Editing an antibody against a Bradyrhizobium protein

The target is a putative metal-binding protein from Bradyrhizobium.

Target sequence: MHPEASKLIFEEEVGRWPPDLASTRGWIMHEVAYPVIDCEFTRPGRTPLRLKMSFDDWDDQPPSIALLSSAGALLSSLPPNLSNIYNPSAHPITGRPFVCVAGSREFHTHSSHLNEPWSQFRGKPGFGIGDIMTKLWHGWLKGAG

Starting antibody Fv, numbered sequentially along each chain: VH: EVQLVESGGGLIQPGGSLRLSCAASGFTFSNDDMSWVRQAPGKGLEWVSVIGENGNTYYADSVKGRFTISRDNSKNTLYLQMSSLRAEDTAVYYCARDFLSAFDYWGQGTMVTVSS VL: DIQMTQSPFTLSASVGDRVTITCRASQSIVGYRNWYQQKPGKAPKLLIYAAFLLYSGVPSRFSGSESGTDFTLTISSLQPEDFATYYCQQGDDDSYTFGQGTKVEIK

Folding the sequences together gives this model.
Amino acid sequence: MHPEASKLIFEEEVGRWPPDLASTRGWIMHEVAYPVIDCEFTRPGRTPLRLKMSFDDWDDQPPSIALLSSAGALLSSLPPNLSNIYNPSAHPITGRPFVCVAGSREFHTHSSHLNEPWSQFRGKPGFGIGDIMTKLWHGWLKGAG
Amino acid sequence: EVQLVESGGGLIQPGGSLRLSCAASGFTFSNDDMSWVRQAPGKGLEWVSVIGENGNTYYADSVKGRFTISRDNSKNTLYLQMSSLRAEDTAVYYCARDFLSAFDYWGQGTMVTVSS
Amino acid sequence: DIQMTQSPFTLSASVGDRVTITCRASQSIVGYRNWYQQKPGKAPKLLIYAAFLLYSGVPSRFSGSESGTDFTLTISSLQPEDFATYYCQQGDDDSYTFGQGTKVEIK
């Protein structure tokens, strides 16, 4: 996909979000500018989780999702009590904990999920940027914390 | 085209048993969580039970211990075994596909009437 | 146990009106917040999921929002085909709760 077409799709999807979405959900938006969403999930009494997402070539490719500390350092271990969509094991390519759900590049490039290519999900209901962000947030919220 | 077709409804006396079936087509049934949702005549919607793609089952309190949800992925079929039926179980029973803890595909329903 | 209370229970409106239906949870919920339309003798249809996401094929005059324990469905300009009963719902992996319903009638 041409980078300008990818940018337009990204901006149209994010532009539909309610203006108070982040404050309503307790998200700190460190950056929202194509191709990056850098978002930190927060709630009083719960360990924050920061995710830096790269939407290069969206939506021909799903986002690549890096798990960060609040200070922006790549995590080598997960906070406790996350949903199992957050895999604490080392990803074969990155060597770090990763997001293991359809809609992340780390899921679709993992050897156990090569039979589930992004092309089977792309453009279907539940696989837009807002859907992916909501799945990640619910997975963090539902963790016993 | 996705289709969910319920069957097995009918008239039954209190204390009786009945098995509902839901035939699914047009999607990969084995990958999805499936639910039963009921609606008493003139009343609102009430969730009954869910079975996950992994086989885990959960029930509403009103049916726990009396109803059993199951699935046969080789036949693309969802089941609800109902026992110890009561008058308050009278409803249209819908089969529904779970979509992010919502229900995006619904059958047309099968009527269960529990009366003496 | 989470209870979902819709308001109003019945709403009279004219074509072209802006319609708002509110659903209130009895306590904080972490589950998804969803809206359905149902016409007599038909199965429900999903309109809005995850509070604000529009399901495929649903007209853009439908929108959703959330605030605290409340979430709303809005129809910006009511059409003749929108006279129906609307249900809110919250859902988690193992628990699902519907509101009582709101009937939208011709004024």
């Amino acid at each position: 996909m041409h980078p300008e077409a990818s940018k337009l799709i990204f901006e149209e999807e994010v532009g539909r979000w309610p203006p108070d979405l982040a404050s309503t959900r307790g998200w700190i938006m460190h950056e929202v500018a194509y191709p990056v969403i850098d978002c930190e999930f927060t709630r009083p009494g719960r360990t924050p989780l920061r995710l830096k997402m790269s939407f290069d070539d969206w939506d021909d490719q799903p986002p690549s999702i890096a798990l960060l500390s609040s200070a922006g350092a790549l995590l080598s271990s997960l906070p406790p009590n996350l949903s199992n969509i957050y895999n604490p094991s080392a990803h074969p390519i990155t060597g770090r904990p990763f997001v293991c759900v359809a809609g992340s590049r780390e899921f679709h490039t993992h050897s156990s999920h090569l039979n589930e290519p992004w092309s089977q999900f792309r453009g279907k209901p539940g696989f837009g940027i807002g859907d992916i962000m909501t799945k990640l947030w619910h997975g963090w919220l539902k963790g016993a914390g | 085209e996705v289709q969910l077709v319920e069957s097995g409804g009918g008239l039954i006396q209190p204390g009786g048993s009945l098995r509902l079936s839901c035939a699914a087509s047009g999607f990969t049934f084995s990958n999805d969580d499936m639910s039963w949702v009921r609606q008493a005549p003139g009343k609102g919607l009430e969730w009954v039970s869910v079975i996950g793609e992994n086989g885990n089952t959960y029930y509403a309190d009103s049916v726990k211990g009396r109803f059993t949800i199951s699935r046969d992925n080789s036949k693309n079929t969802l089941y609800l075994q109902m026992s110890s039926l009561r008058a308050e179980d009278t409803a249209v029973y819908y089969c529904a596909r779970d979509f992010l803890s919502a229900f995006d595909y619904w059958g047309q329903g099968t009527m269960v009437t529990v009366s003496s | 146990d989470i209870q979902m209370t819709q308001s109003p229970f019945t709403l009279s409106a004219s074509v072209g009106d802006r319609v708002t239906i509110t659903c209130r949870a009895s306590q904080s919920i972490v589950g998804y917040r969803n809206w359905y339309q149902q016409k007599p003798g038909k199965a429900p249809k999903l309109l809005i999921y995850a509070a604000f996401l529009l399901y495929s094929g649903v007209p853009s005059r439908f929108s959703g929002s959330e605030s605290g324990t409340d979430f709303t469905l809005t129809i910006s300009s009511l059409q003749p085909e929108d006279f129906a009963t609307y249900y809110c719902q919250q859902g988690d992996d193992d628990s699902y709760t519907f509101g009582q319903g709101t009937k939208v009638e011709i004024k």

The structures and binding effects described here, however plausible, are computed and have not been measured.

Trial 1. Heavy-chain Leu100 rests against target Lys135. Is L100N predicted to strengthen or weaken binding?

Result: Predicted to strengthen it. The variant becomes the reference, the best design so far, on which the next edit is made and judged. Asn100 only grazes target Gly126, Asp131 and Lys135, so the contacts do not explain the gain.

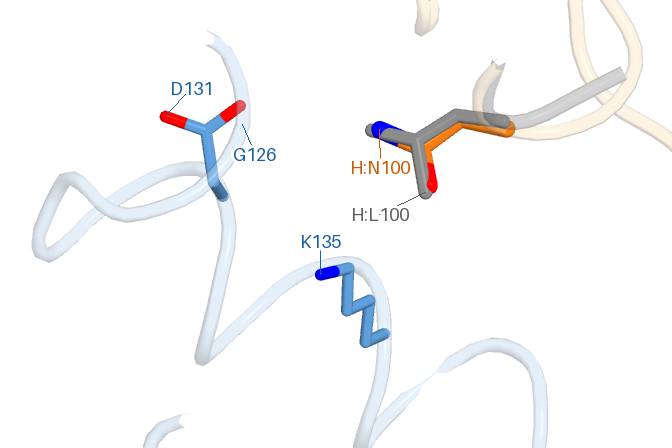
Heavy-chain L100N beside target Gly126, Asp131 and Lys135, with the old side chain gray, the new one orange and target residues blue. Throughout, dashed lines are the polar contacts of just the one model drawn; some don't hold up in repeat predictions, and the text doesn't count them.

Trial 2. Heavy-chain Ser101 has no lasting target contact, and light-chain Gly31 brushes target His138. What is the predicted outcome of S101G with G31A?

Result: Improved binding is predicted, and both edits are kept. Gly101 stays clear of the target, while Ala31 just reaches His138. A change in loop shape may be responsible, but neither edit can be credited alone.

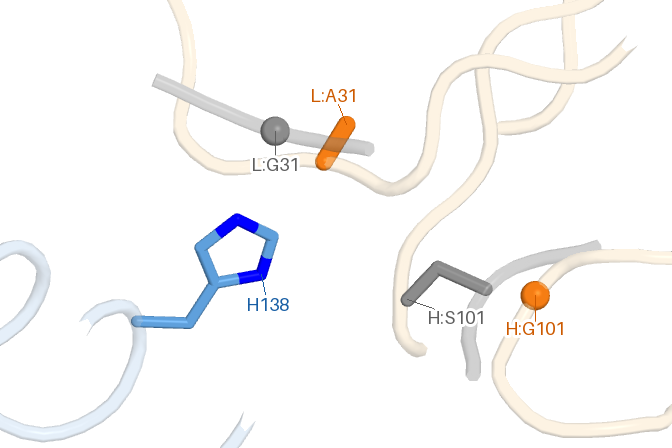
Light-chain G31A and heavy-chain S101G, with target His138.

Trial 3. Light-chain Val30 lies against target His138, Leu141 and Lys142. Should V30D be considered a gain-of-binding variant?

Result: No, it is predicted to lose binding and is dropped. Asp30 forms a salt bridge with target Arg43 and backbone hydrogen bonds with His138 and Lys142, while still touching Leu141 and Lys142. Light-chain Glu66 adds a backbone hydrogen bond with target Thr24. The cost of stripping water from a charge beside leucine may outweigh these bonds.

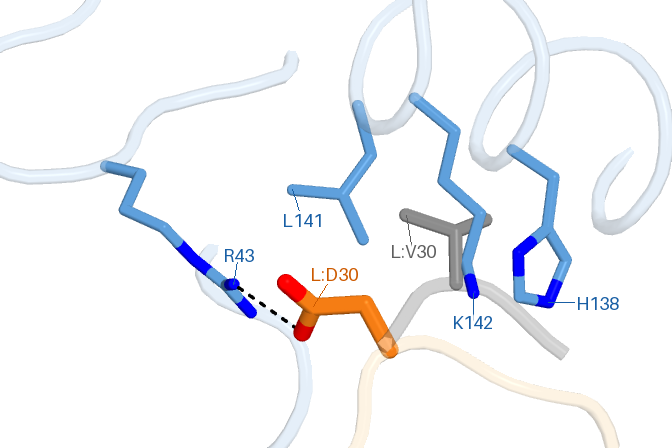
Light-chain V30D among target Arg43, His138, Leu141 and Lys142.

Trial 4. Light-chain Val30 contacts target His138, Leu141 and Lys142, and light-chain Ala51 grazes target Arg25. Is V30A with A51P predicted to strengthen or weaken binding?

Result: Predicted to weaken it greatly, so the reference stands. The antibody shifts, with Ala30 against Arg25 and Pro51 just touching it. Heavy-chain Glu53 gains hydrogen bonds to target Ser83 and Asn84, but heavy-chain Phe99 and light-chain Tyr49 and Phe52 lose their packing against target Pro125, Asp131 and Arg25, respectively. Either the smaller side chain or proline's rigid backbone could be the cause.

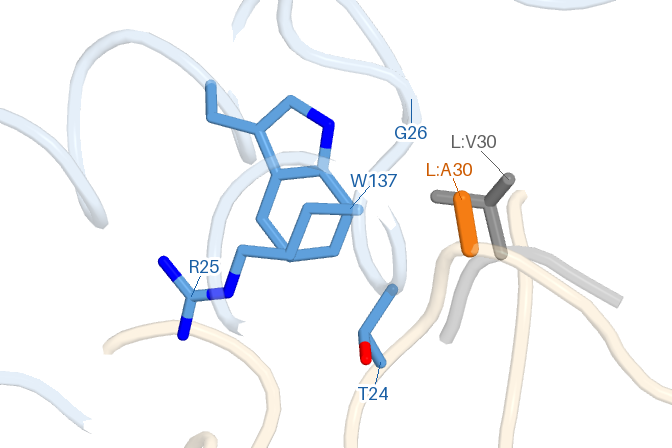
Light-chain V30A near target Thr24, Arg25, Gly26 and Trp137, with the old binder laid onto the new pose.

Trial 5. Light-chain Leu53 sits against target Gly130 and Asp131. How does L53N affect predicted binding?

Result: Predicted binding is severely impaired, and the edit is discarded. The antibody cannot be placed reliably, so the contacts of Asn53 are unknown. Leucine probably supplies a nonpolar surface that an amide cannot replace.

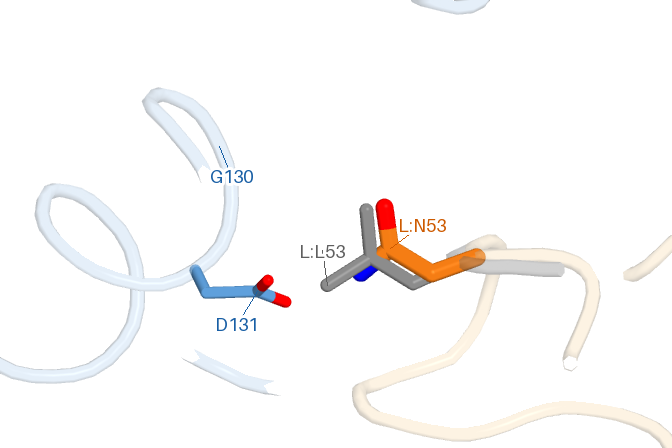
Light-chain L53N with target Gly130 and Asp131.

Trial 6. Heavy-chain Asn100 skims target Gly126 and Lys135, while heavy-chain Ala102 makes no regular contact. Does N100F with A102G count as a gain-of-binding variant?

Result: Yes, it gains predicted binding and becomes the reference. Phe100 lies against target Gly126, Asp131 and Lys135, and Gly102 stays off the target. The broad ring plausibly covers this patch better than asparagine or leucine, though glycine may also help the loop settle.

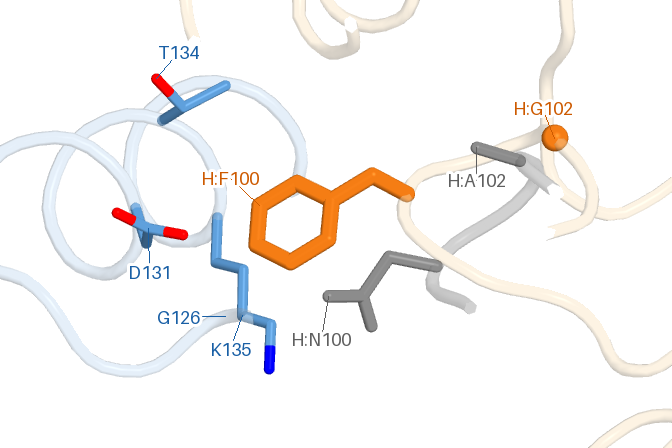
Heavy-chain N100F and A102G with target Gly126, Asp131, Thr134 and Lys135.

Trial 7. Light-chain Ala31 now nestles against target Trp137 and His138. Is A31R expected to strengthen or weaken binding?

Result: Expected to weaken it, so alanine stays. Arg31 scarcely reaches His138. Heavy-chain Phe100 picks up target Thr134, and light-chain Phe52 trades target Trp17 for Thr24. Light-chain Leu53 loses target Asp131, and light-chain Glu66 loses its salt bridge with target Arg25. Arginine seems too bulky to fit without disturbing other contacts.

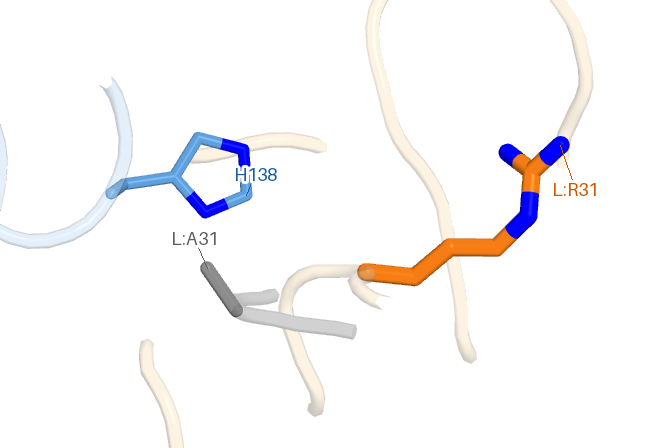
Light-chain A31R near target His138, with the old binder laid onto the new pose.

Trial 8. Light-chain Ala31 touches target Trp137 and His138, whereas light-chain Tyr96 has no consistent contact. What is the predicted outcome of A31G with Y96F?

Result: Predicted binding is essentially unchanged, and the reference is retained. Gly31 only brushes His138, but light-chain Tyr32 gains a hydrogen bond to it. The alanine methyl may matter little, or the other changes may offset its loss.

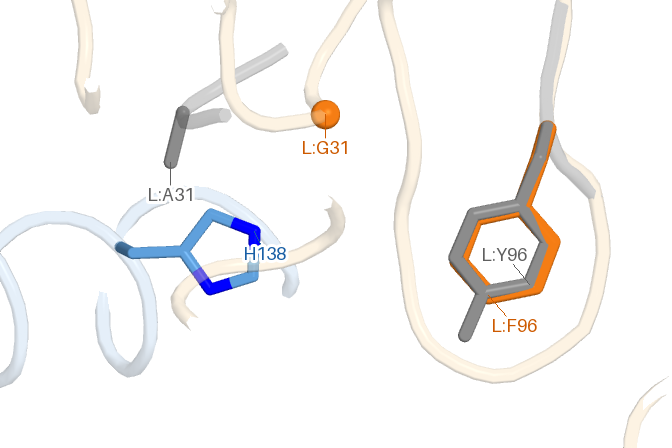
Light-chain A31G and Y96F with target His138, the old binder laid onto the new pose.

Trial 9. Light-chain Leu53 leans on target Asp131. Should L53K be considered a gain-of-binding variant?

Result: No, a large loss of binding is predicted, and leucine stays. The antibody adopts a different pose in which Lys53 grazes target Pro125, with no salt bridge to Asp131. Together with L53N, this suggests that the position needs nonpolar packing, despite the nearby acid.

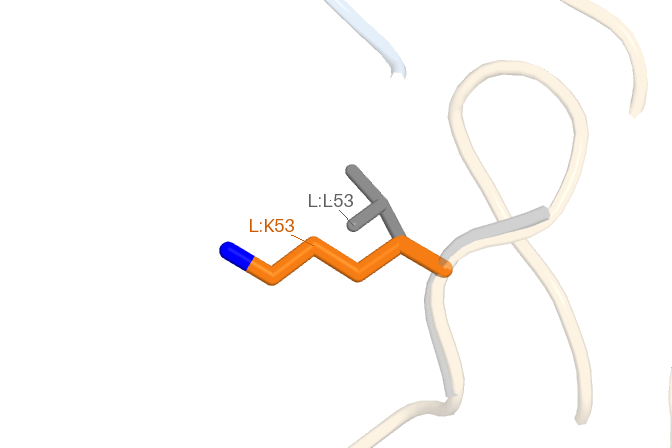
Light-chain L53K, with the old binder laid onto the new pose.

Trial 10. Light-chain Tyr32 lies on target Thr134 and His138, and light-chain Asp92 hydrogen-bonds to that histidine. Is Y32Q with D92L predicted to strengthen or weaken binding?

Result: Predicted to weaken it sharply, and neither edit is kept. No dependable pose emerges. Removing two partners of His138 at once is a likely cause, though their shares cannot be separated.

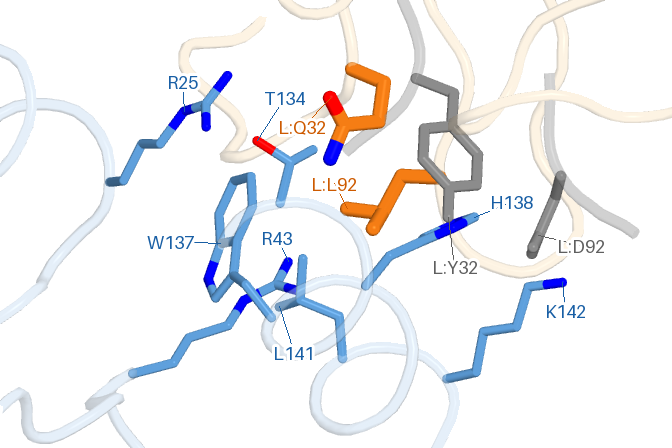
Light-chain Y32Q and D92L with target residues including Thr134, Trp137, His138 and Lys142.

Trial 11. Heavy-chain Phe99 covers target Pro125 and Gly126, and light-chain Ser56 lightly touches that proline. How does F99T with S56Y affect predicted binding?

Result: Predicted binding is greatly impaired, so both are dropped. Neither new residue holds a target contact, the pose shifts, and heavy-chain Phe100 loses target Asp131 and Lys135. Aromatic rings pack well against proline, so losing Phe99 may be the problem, but the added tyrosine could contribute.

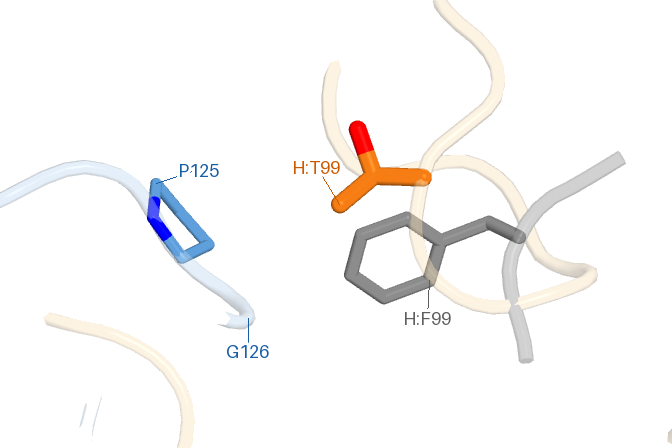
Heavy-chain F99T beside target Pro125 and Gly126.

Trial 12. Light-chain Ser56 sits at the edge of target Pro125. Does S56P count as a gain-of-binding variant?

Result: No, the predicted effect is neutral, and the reference stands. Pro56 settles against Pro125 while light-chain Tyr55 loses its contact there, apparently an even exchange.

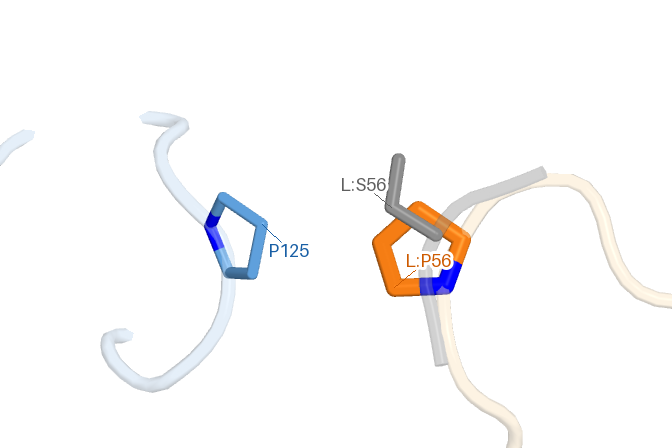
Light-chain S56P beside target Pro125.

Trial 13. Heavy-chain Phe99 rests on target Pro125 and Gly126, and light-chain Phe52 on target Trp17, Pro18, Leu21 and Arg25. Is F99N with F52M expected to strengthen or weaken binding?

Result: Expected to weaken it greatly, so both rings stay. In a shifted pose, Asn99 hydrogen-bonds to the Pro125 backbone and Met52 touches target Pro18, Asp20, Leu21 and Thr24. Light-chain Val30 gains target Lys142, but light-chain Leu53 loses target Asp131. The flat rings probably help hold the orientation, though this pair does not show which matters more.

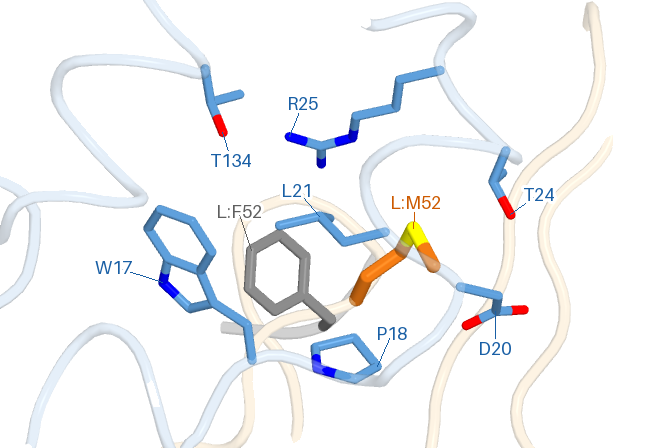
Light-chain F52M with target residues including Trp17, Pro18, Asp20, Leu21, Thr24 and Arg25.

Trial 14. Heavy-chain Asn31 has no persistent target contact, and light-chain Ser56 grazes target Pro125. What is the predicted outcome of N31L with S56G?

Result: Predicted binding stays about the same, and neither edit is adopted. Neither Leu31 nor Gly56 engages the target, which likely explains the indifference.

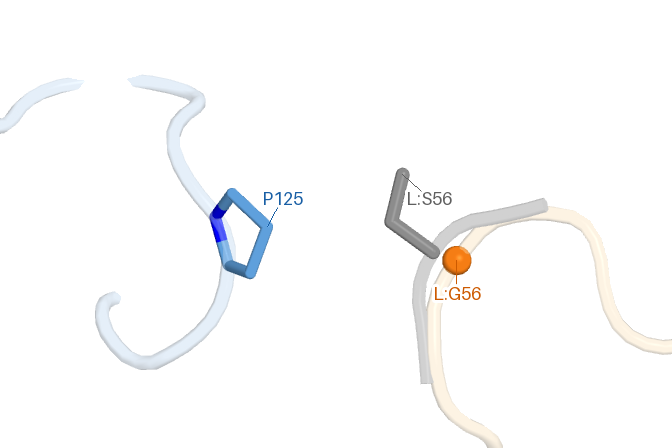
Light-chain S56G near target Pro125.

Trial 15. Light-chain Tyr49, a framework residue, presses against target Asp131 and hydrogen-bonds to it. Should Y49R be considered a gain-of-binding variant?

Result: No, it loses predicted binding, and tyrosine is retained. Arg49 forms a salt bridge with Asp131, while heavy-chain Phe100 gains target Thr134 and light-chain Val30 gains target His138. The charge pair seems worth less than tyrosine's combination of ring packing and a hydrogen bond.

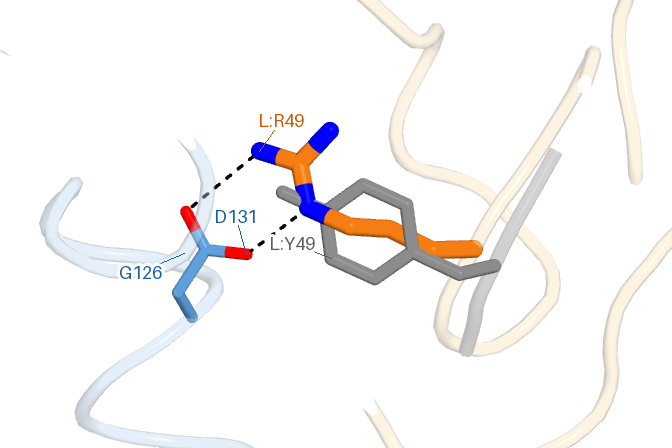
Light-chain Y49R with target Gly126 and Asp131.

Trial 16. Heavy-chain Gly52 makes no sustained contact with the target. Is G52K predicted to strengthen or weaken binding?

Result: Neither; predicted binding stays about the same, and the reference is kept. Lys52 also finds no partner, so the position appears to lie outside the interface.

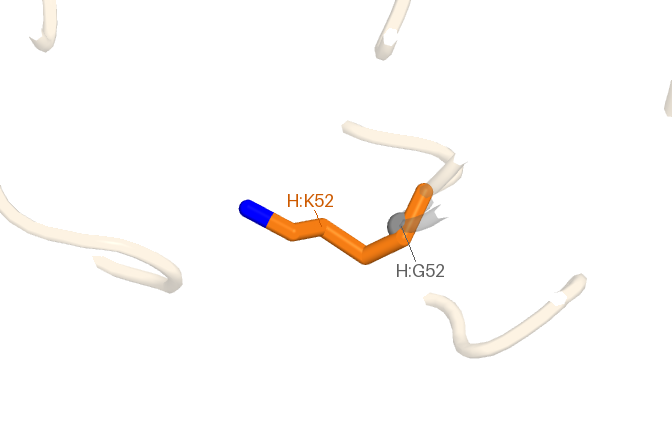
Heavy-chain G52K in close-up.

The best design overall comes from trial 6. It carries heavy-chain L100F, S101G and A102G and light-chain G31A, has a confidently modelled interface, and is predicted to bind far better than the starting antibody.

Final sequence: VH: EVQLVESGGGLIQPGGSLRLSCAASGFTFSNDDMSWVRQAPGKGLEWVSVIGENGNTYYADSVKGRFTISRDNSKNTLYLQMSSLRAEDTAVYYCARDFFGGFDYWGQGTMVTVSS VL: DIQMTQSPFTLSASVGDRVTITCRASQSIVAYRNWYQQKPGKAPKLLIYAAFLLYSGVPSRFSGSESGTDFTLTISSLQPEDFATYYCQQGDDDSYTFGQGTKVEIK

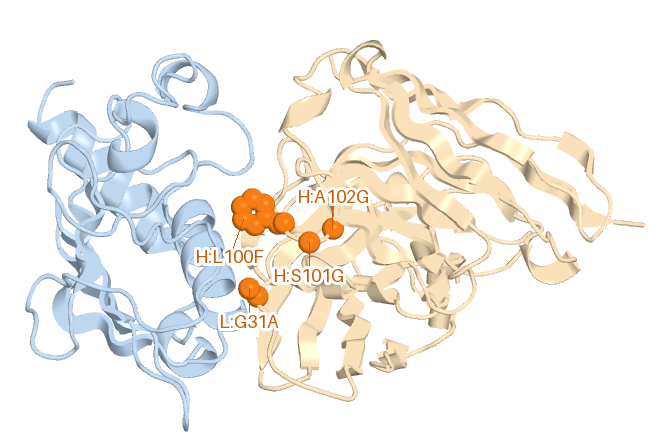
The whole final complex, with the target pale blue, the binder pale orange and side chains that differ from the start as orange spheres.

Against this target, the predictions favor aromatic and nonpolar packing. Heavy-chain Phe99 covers target Pro125 and Gly126, with heavy-chain Phe100 extending over Asp131 and Lys135. Light-chain Phe52 occupies the patch formed by target Trp17, Pro18, Leu21 and Arg25, and light-chain Tyr32 and Asp92 hold target His138. Support for these residues comes from paired edits. Single edits speak more directly for the light chain's Tyr49 and Leu53 beside target Asp131, its nonpolar Val30 and a small residue at its position 31.

Light-chain Glu66 and Asp93 supply modelled salt bridges to target Arg25 and Lys142, while light-chain position 56 and heavy-chain positions 31 and 52 accept some change without benefit. The predictions disfavor trading packed side chains for polar or charged ones at light-chain positions 30, 31, 49 and 53, even where a new salt bridge forms.